The starting design was a 63-residue minibinder that laid its second and third helices against a largely helical face of the sulfur reduction protein DsrE from Acidithiobacillus.

Target sequence: MQPTEDAEEKNILIIATSGPSTPHRCAPPFYLASVLTSMEHTVNMFFTMEGVKLMERGIPEHFSAMPGGQNIMGFIRAAKMAGVNMYVCKAALPGYGVSEDRLLPEINGIASAGDLARMITSCDQLLSL

Starting binder sequence: NETELEILMKEAVKKMRERGGYSEELLQNFEDFARYSATGELDPDLKKMFKVYVRELLKKLNQ

Predicted structure:
């Protein structure tokens, strides 16, 4: 009745690319993170492309992925509370008009392309949404 | 066929409520995702991926 549980924890990298122009696409990465943390995996999320705007103060508070749903800030806070590590792509910030000093305190860091390459090569599973 | 993920997510929420220890916010988010997955907005390859992980979660919950 008790399976072998200690050997199944994995390091999962989620690359999240969608932002306010496609609101409905912004929730699935957080849903996936929630499923994975419920299974006790380690989850790192990397926000790039338009996804960096989800980490800008004033953006995630003002839209939801679907009618009647919570705003994106609610997903971010839940991910933080669940222990999800969230990183923002440094290279994408200028193109989307996001300055580093406007990023949410919930992020774990601003990551370079080299940081991403290390995350990709060291994770057990890579997922892009 | 496209509603299979919705069924799996609802089953997971049911088991999580029965076991306890999960926040209501998390459970509500899973219920919202089940509805979202039925809208056709989720890419088919992502639905397949989610089914894999939700089935794994269900195995863990059934222990």
């Amino acid at each position: 009745m008790q399976p072998t549980e200690d050997a199944e924890e994995k390091n999962i990298l989620i690359i999240a690319t969608s932002g306010p122009s496609t609101p409905h696409r912004c929730a699935p990465p957080f849903y996936l993170a929630s499923v994975l943390t419920s299974m006790e995996h380690t989850v790192n999320m990397f926000f790039t492309m338009e996804g960096v705007k989800l980490m800008e103060r004033g953006i995630p508070e003002h839209f939801s992925a679907m009618p009647g749903g919570q705003n994106i800030m609610g997903f971010i806070r839940a991910a933080k509370m669940a222990g999800v590590n969230m990183y923002v792509c440094k290279a994408a910030l200028p193109g989307y008009g996001v300055s580093e000093d406007r990023l949410l305190p919930e992020i774990n860091g601003i990551a370079s392309a080299g940081d991403l390459a290390r995350m990709i090569t060291s994770c057990d599973q890579l997922l892009s949404l | 066929n496209e509603t299979e993920l919705e069924i799996l997510m609802k089953e997971a929420v049911k088991k999580m409520r029965e076991r306890g220890g999960y926040s209501e916010e998390l459970l509500q988010n899973f219920e919202d995702f089940a509805r979202y997955s039925a809208t056709g907005e989720l890419d088919p390859d992502l639905k397949k991926m989610f089914k894999v992980y939700v089935r794994e979660l269900l195995k863990k919950l059934n222990q």

On binder helix 2, Asn29, Phe30 and Phe33 gathered around target Tyr31, Ser34 and Val35, while Tyr36 reached target His24 and Met66. Helix 3 covered a hydrophobic stretch including target Leu32, Val35 and Met39, ending in a salt bridge from binder Lys60 to target Glu40. All structures and binding outcomes here were computed, not measured.

## Design 1: the C-terminus

Gln63Tyr was predicted to be neutral and was not kept. Neither side chain held a steady target contact from the binder's last position, so the ring apparently had nothing to engage.

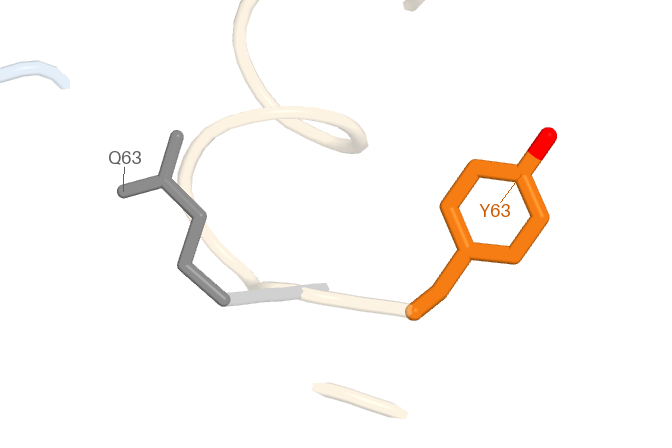
Gln63Tyr, with the old binder overlaid on the new pose, the old side chain gray and the new orange; target residues, blue elsewhere, are too distant to appear. In every panel, a dashed line is a polar contact in that particular model; the text goes by what most predictions agree on, which may be fewer bonds.

## Design 2: branching on helix 3

Leu57Ile was predicted to weaken binding greatly. The leucine had rested against target Val35, Ser38 and Met39, and the variant could not be placed reliably. Isoleucine branches nearer the backbone, which may have suited both this patch and the helix less well.

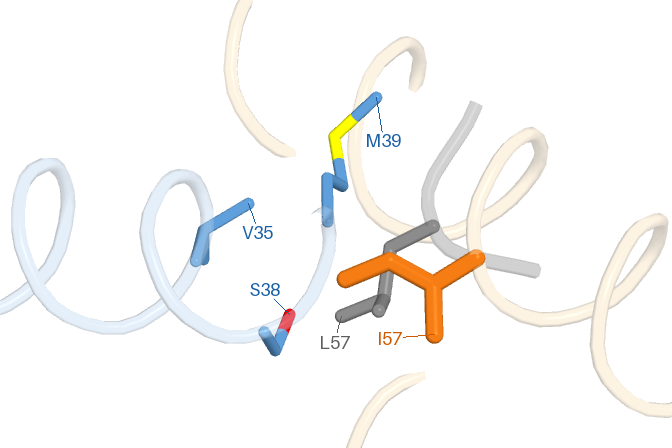
Leu57Ile beside target Val35, Ser38 and Met39.

## Design 3: the second loop and helix 3

Glu41Lys/Leu42Phe/Lys60Ala was expected to hurt badly. The two loop residues had made little or no target contact, whereas Lys60 had paired with target Glu40. No convincing complex emerged. Losing the salt bridge is a plausible cause, though the edits were not separated.

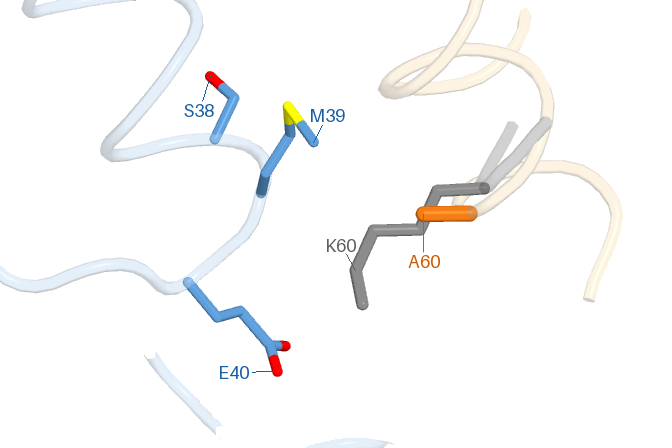
Lys60Ala with target Ser38, Met39 and Glu40.

## Design 4: an aliphatic terminus

Gln63Leu was predicted to leave binding about the same, so the start remained the working design. Like glutamine and tyrosine, leucine found no lasting partner on the target.

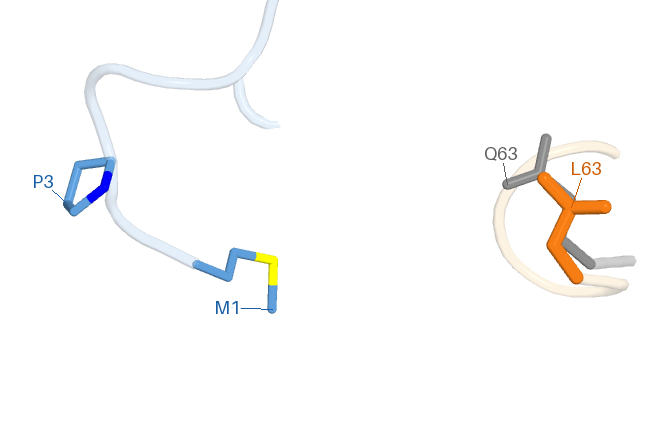
Gln63Leu with target Met1 and Pro3.

## Design 5: both contact helices

Leu26Met/Phe33Leu/Leu46Asp was predicted to be strongly deleterious. Leu26 had only grazed the target, but Phe33 had leaned on target Tyr31 and Leu46 on target Leu129. The binder's placement became uncertain, perhaps because an aromatic ring disappeared just as a short acid replaced a hydrophobic contact.

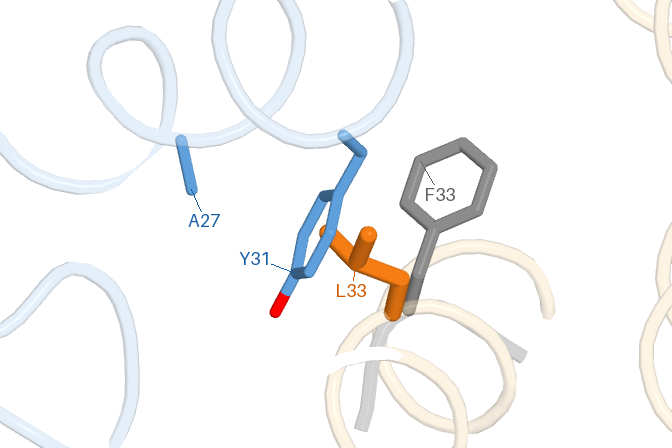
Phe33Leu, overlaid on the earlier pose, with target Ala27 and Tyr31.

## Design 6: alanine at position 29

Asn29Ala was expected to make little difference and was set aside. Alanine still touched target Phe75 but gave up target Tyr31 and the hydrogen bond to target Gln70. New contacts from binder Glu25 and Leu26 may have compensated.

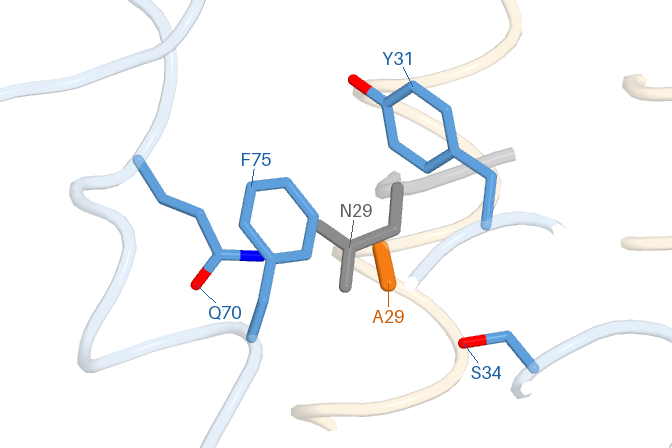
Asn29Ala among target Tyr31, Ser34, Gln70 and Phe75.

## Design 7: the ring at position 36

Tyr36His was predicted to strengthen binding and became the working design. Histidine retained the packing against target His24 and Met66 and added packing and a hydrogen bond with target Tyr31. Binder Asn29 also gained a hydrogen bond to target Ser34. These polar links may have outweighed packing lost elsewhere, including at target Leu129.

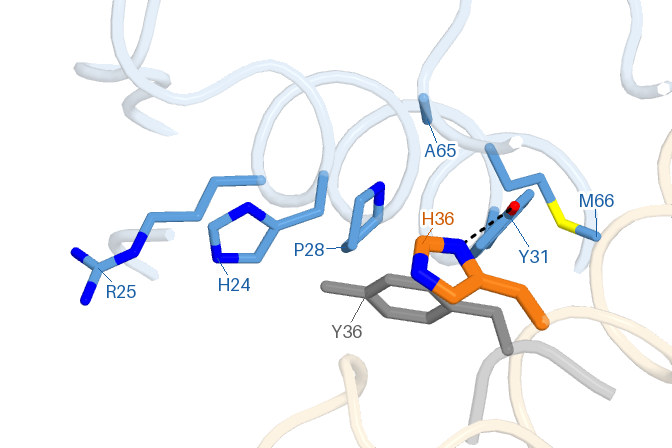
Tyr36His with target His24, Pro28, Tyr31 and Met66.

## Design 8: the middle of helix 3

Tyr53Ala was expected to hurt and was dropped. The tyrosine had spanned target Leu32, Leu36 and Leu127 and hydrogen-bonded to target Gln125. Alanine merely brushed target Val35 and Met39, presumably leaving that leucine cluster poorly covered.

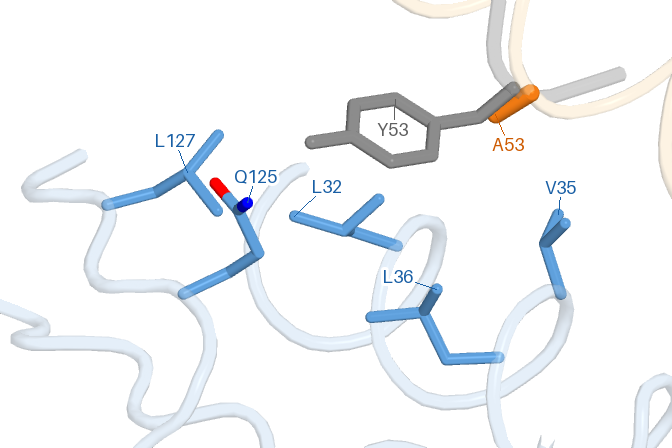
Tyr53Ala facing target Leu32, Val35, Leu36, Gln125 and Leu127.

## Design 9: serine at position 29

Asn29Ser was predicted to be beneficial and was carried forward. Serine kept the hydrogen bond to target Gln70 and the contact with target Phe75, but lost the bond to target Ser34. The contacts alone do not explain the gain; possibly serine combined a compact shape with the polar link alanine lacked.

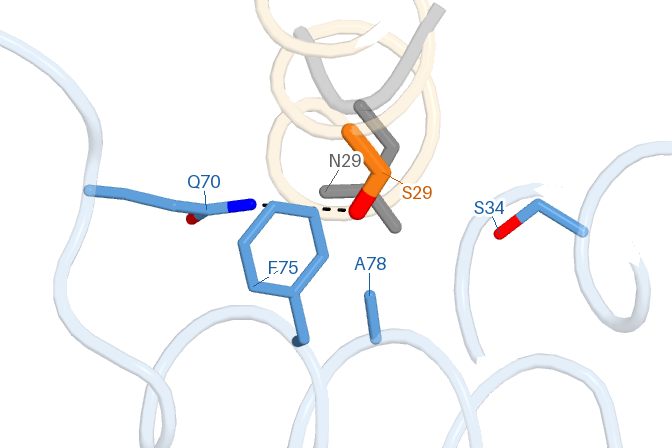
Asn29Ser near target Ser34, Gln70, Phe75 and Ala78.

## Design 10: the middle of helix 2

Phe33Ala was predicted to weaken binding sharply. Phenylalanine had contacted target Tyr31 and Val35, while alanine reached only the former. Binder His36 also lost target His24, and other contacts shifted, suggesting that the ring helped seat the whole helix.

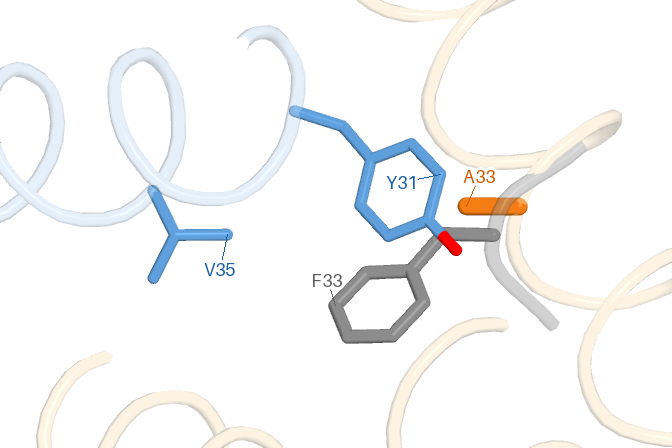
Phe33Ala opposite target Tyr31 and Val35.

## Design 11: helix 2 and the following loop

Phe30Asn/His36Tyr/Glu41Lys was expected to help, and all three edits entered the working design. Phe30 had lain against target Ser34 and Val35; Asn30 instead hydrogen-bonded to that serine and touched target Tyr31. The restored Tyr36 gave up target Tyr31 but bonded to the backbone of target His24, adding target Pro28 and Ala65 to its packing. Lys41 settled against target His24, which glutamate had scarcely reached.

Histidine had earlier been favored over tyrosine, so either the preference depended on its neighbors or the other edits carried the gain.

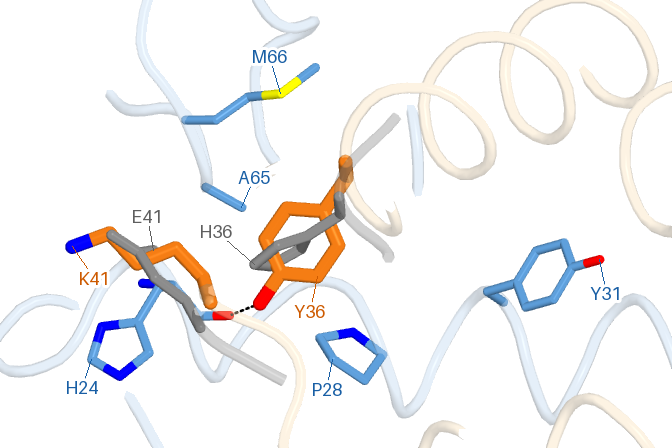
His36Tyr/Glu41Lys with target His24, Pro28, Tyr31, Ala65 and Met66.

## Design 12: one face of helix 2

Leu26Val/Ser29Glu/Phe33Tyr was predicted to be highly deleterious. Valine kept target Ala82 but lost target Ala78. Glu29 bonded to the backbone of target Tyr31 in place of serine's link to target Gln70, and Tyr33 lacked phenylalanine's contact with target Phe75. The binder's loop also released target His24 and Pro28. Added bulk at 29 and 33 may have displaced the helix, but no single edit can be blamed.

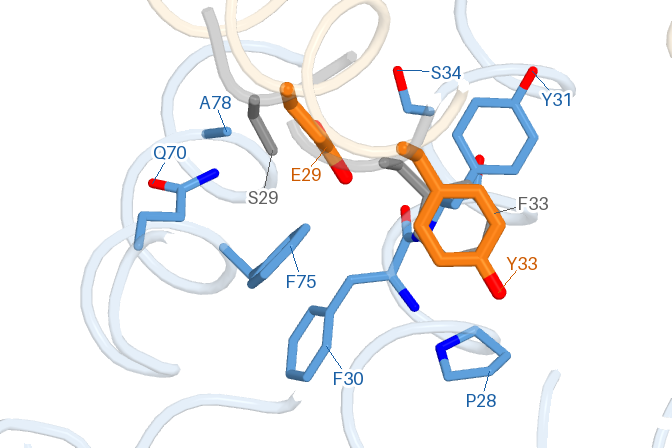
Ser29Glu/Phe33Tyr among target Pro28, Tyr31, Gln70, Phe75 and Ala78.

## Design 13: positions 30, 33 and 35

Asn30His/Phe33Trp/Arg35Ala was expected to hurt considerably. His30 touched target Tyr31 and Val35 without asparagine's hydrogen bond to target Ser34. Tryptophan kept phenylalanine's partners, and Ala35 lost only a glancing contact with target Met66. The loop again let go of target His24 and Pro28, so the larger rings may have prevented close seating.

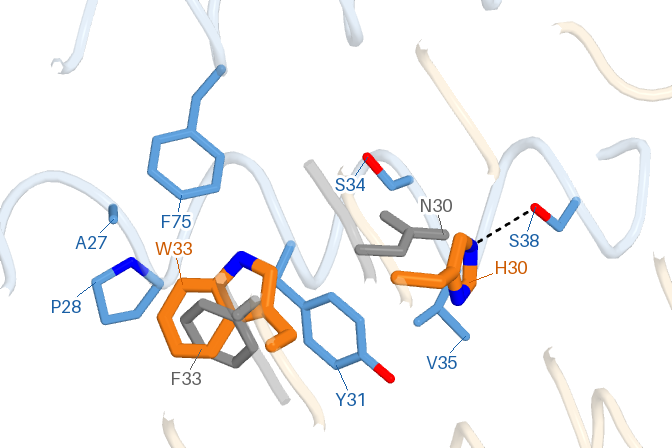
Asn30His/Phe33Trp with target Ala27, Pro28, Tyr31, Ser34, Val35 and Phe75.

## Design 14: two glutamates

Leu26Glu/Leu46Glu was predicted to strengthen binding, and both edits were kept. Leu46 had only skimmed target Pro28 and Leu129, whereas Glu46 formed a salt bridge with target Arg25. Position 26 moved from target Ala78 and Ala82 to target Met81 and Ala82, and binder Thr39 gained target Met66. The charge pair is an attractive explanation, although neither edit was tried alone.

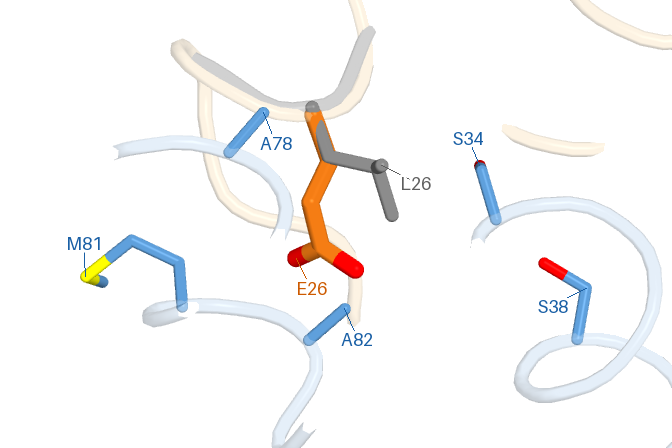
Leu26Glu near target Ser34, Ser38, Ala78, Met81 and Ala82.

## Design 15: three hydrophobic replacements

Ser23Leu/Glu26Leu/Arg35Phe was predicted to weaken binding severely. Ser23, in the first loop, and Glu26 had both touched target Met81, while Arg35 lay at the fringe near target Met66. No dependable arrangement emerged. Earlier working designs had carried Leu26, so the other edits or their combination seem likelier causes of so large a loss.

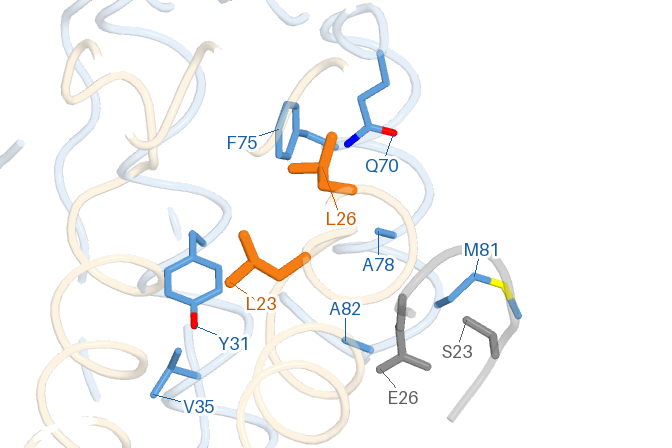
Ser23Leu/Glu26Leu, overlaid on the earlier pose, with target Phe75, Ala78, Met81 and Ala82.

## Design 16: three polar replacements

Ser23Gln/Ser29Glu/Tyr36Glu was expected to hurt greatly. The edits replaced a small residue against target Met81, the hydroxyl bonded to target Gln70, and the ring covering target His24, Pro28, Ala65 and Met66. The variant had no well-defined position. Glutamate is probably a poor substitute for that ring, though its share of the loss is unknown.

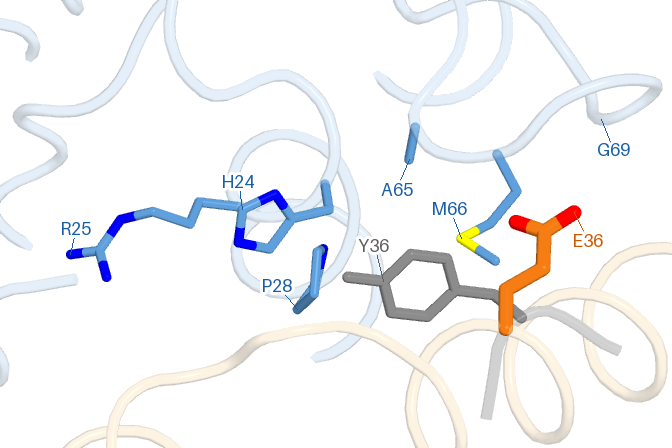
Tyr36Glu with target His24, Arg25, Pro28, Ala65 and Met66.

## Design 17: positions 33, 35 and 36

Phe33Leu/Arg35Met/Tyr36Phe was predicted to be strongly deleterious. Arg35 had been peripheral, but Phe33 had nestled among target Ala27, Pro28, Tyr31 and Phe75, and Tyr36 had bonded to the backbone of target His24. Removing the first ring and the second's hydroxyl may explain why the complex could not be modelled with confidence.

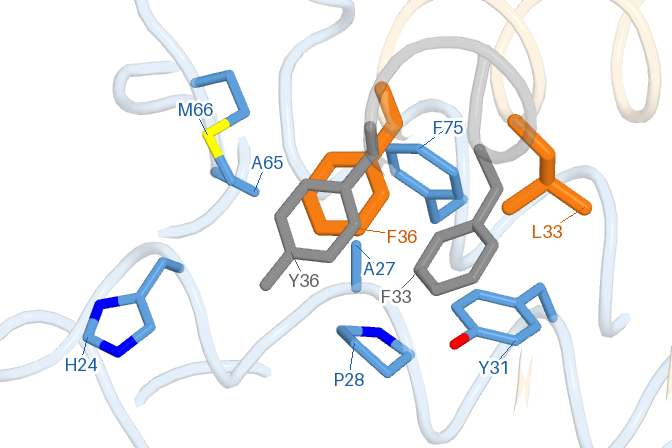
Phe33Leu/Tyr36Phe among target His24, Ala27, Pro28, Tyr31, Met66 and Phe75.

## Design 18: the first loop

Tyr22Lys was predicted to weaken binding drastically, leaving the working design unchanged. Tyrosine had rested on target Ser38, and the lysine variant found no reliable placement. That modest contact hardly explains the loss; the ring may also have supported the binder's own loop.

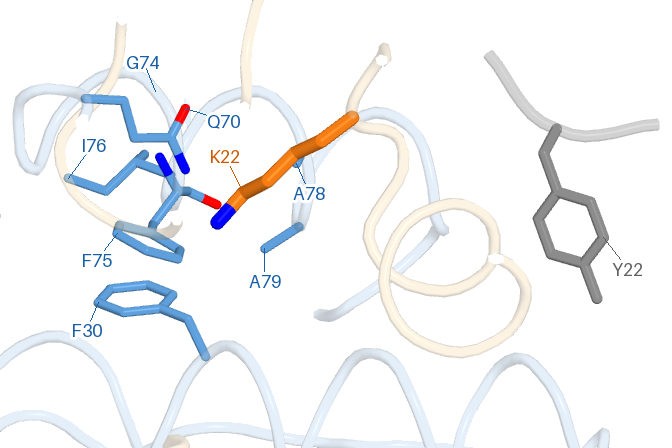
Tyr22Lys, overlaid on the earlier pose, with target Phe30, Gln70, Phe75 and Ala78.

## The resulting binder

Design 14 was the best overall, with predicted binding far stronger than the start and a confidently modelled interface. It carried Leu26Glu/Asn29Ser/Phe30Asn/Glu41Lys/Leu46Glu, position 36 having returned to tyrosine.

Final binder sequence: NETELEILMKEAVKKMRERGGYSEEELQSNEDFARYSATGKLDPDEKKMFKVYVRELLKKLNQ

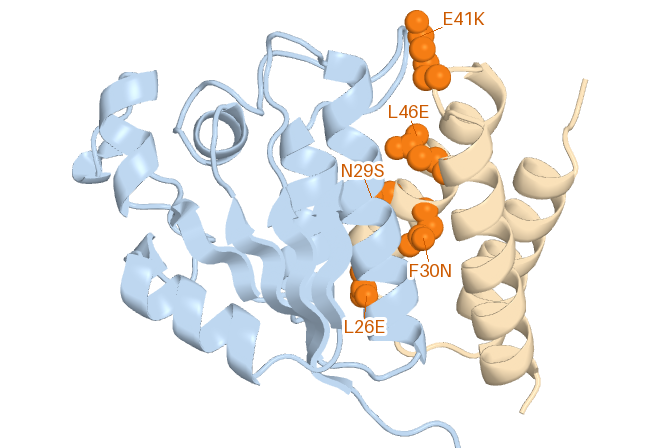
The final complex, with the target pale blue, the binder pale orange and side chains that differ from the start as orange spheres.

Against this target, the predictions favor an aromatic and aliphatic core. On binder helix 2, that means phenylalanine at 33 against target Pro28, Tyr31 and Phe75, and a hydrogen-bonding ring at 36 beside target His24 and Met66. On helix 3, it means tyrosine at 53 over the target's leucines and leucine at 57 against target Val35 and Met39. Binder Phe50 also sat in this core but was never varied.

Around the core, they favor polar partners: serine at 29 for target Gln70 and, on evidence from combined edits only, asparagine at 30 for target Ser34, lysine at 41 for target His24, glutamate at 26 beside target Met81, and salt bridges from binder Glu46 and Lys60 to target Arg25 and Glu40.

They argue against alanine at binder positions 33 or 53, isoleucine at 57 and lysine at 22. Every combination that replaced Phe33 or introduced Glu29 was also predicted to bind much more weakly, while the edits at position 63 made no appreciable difference.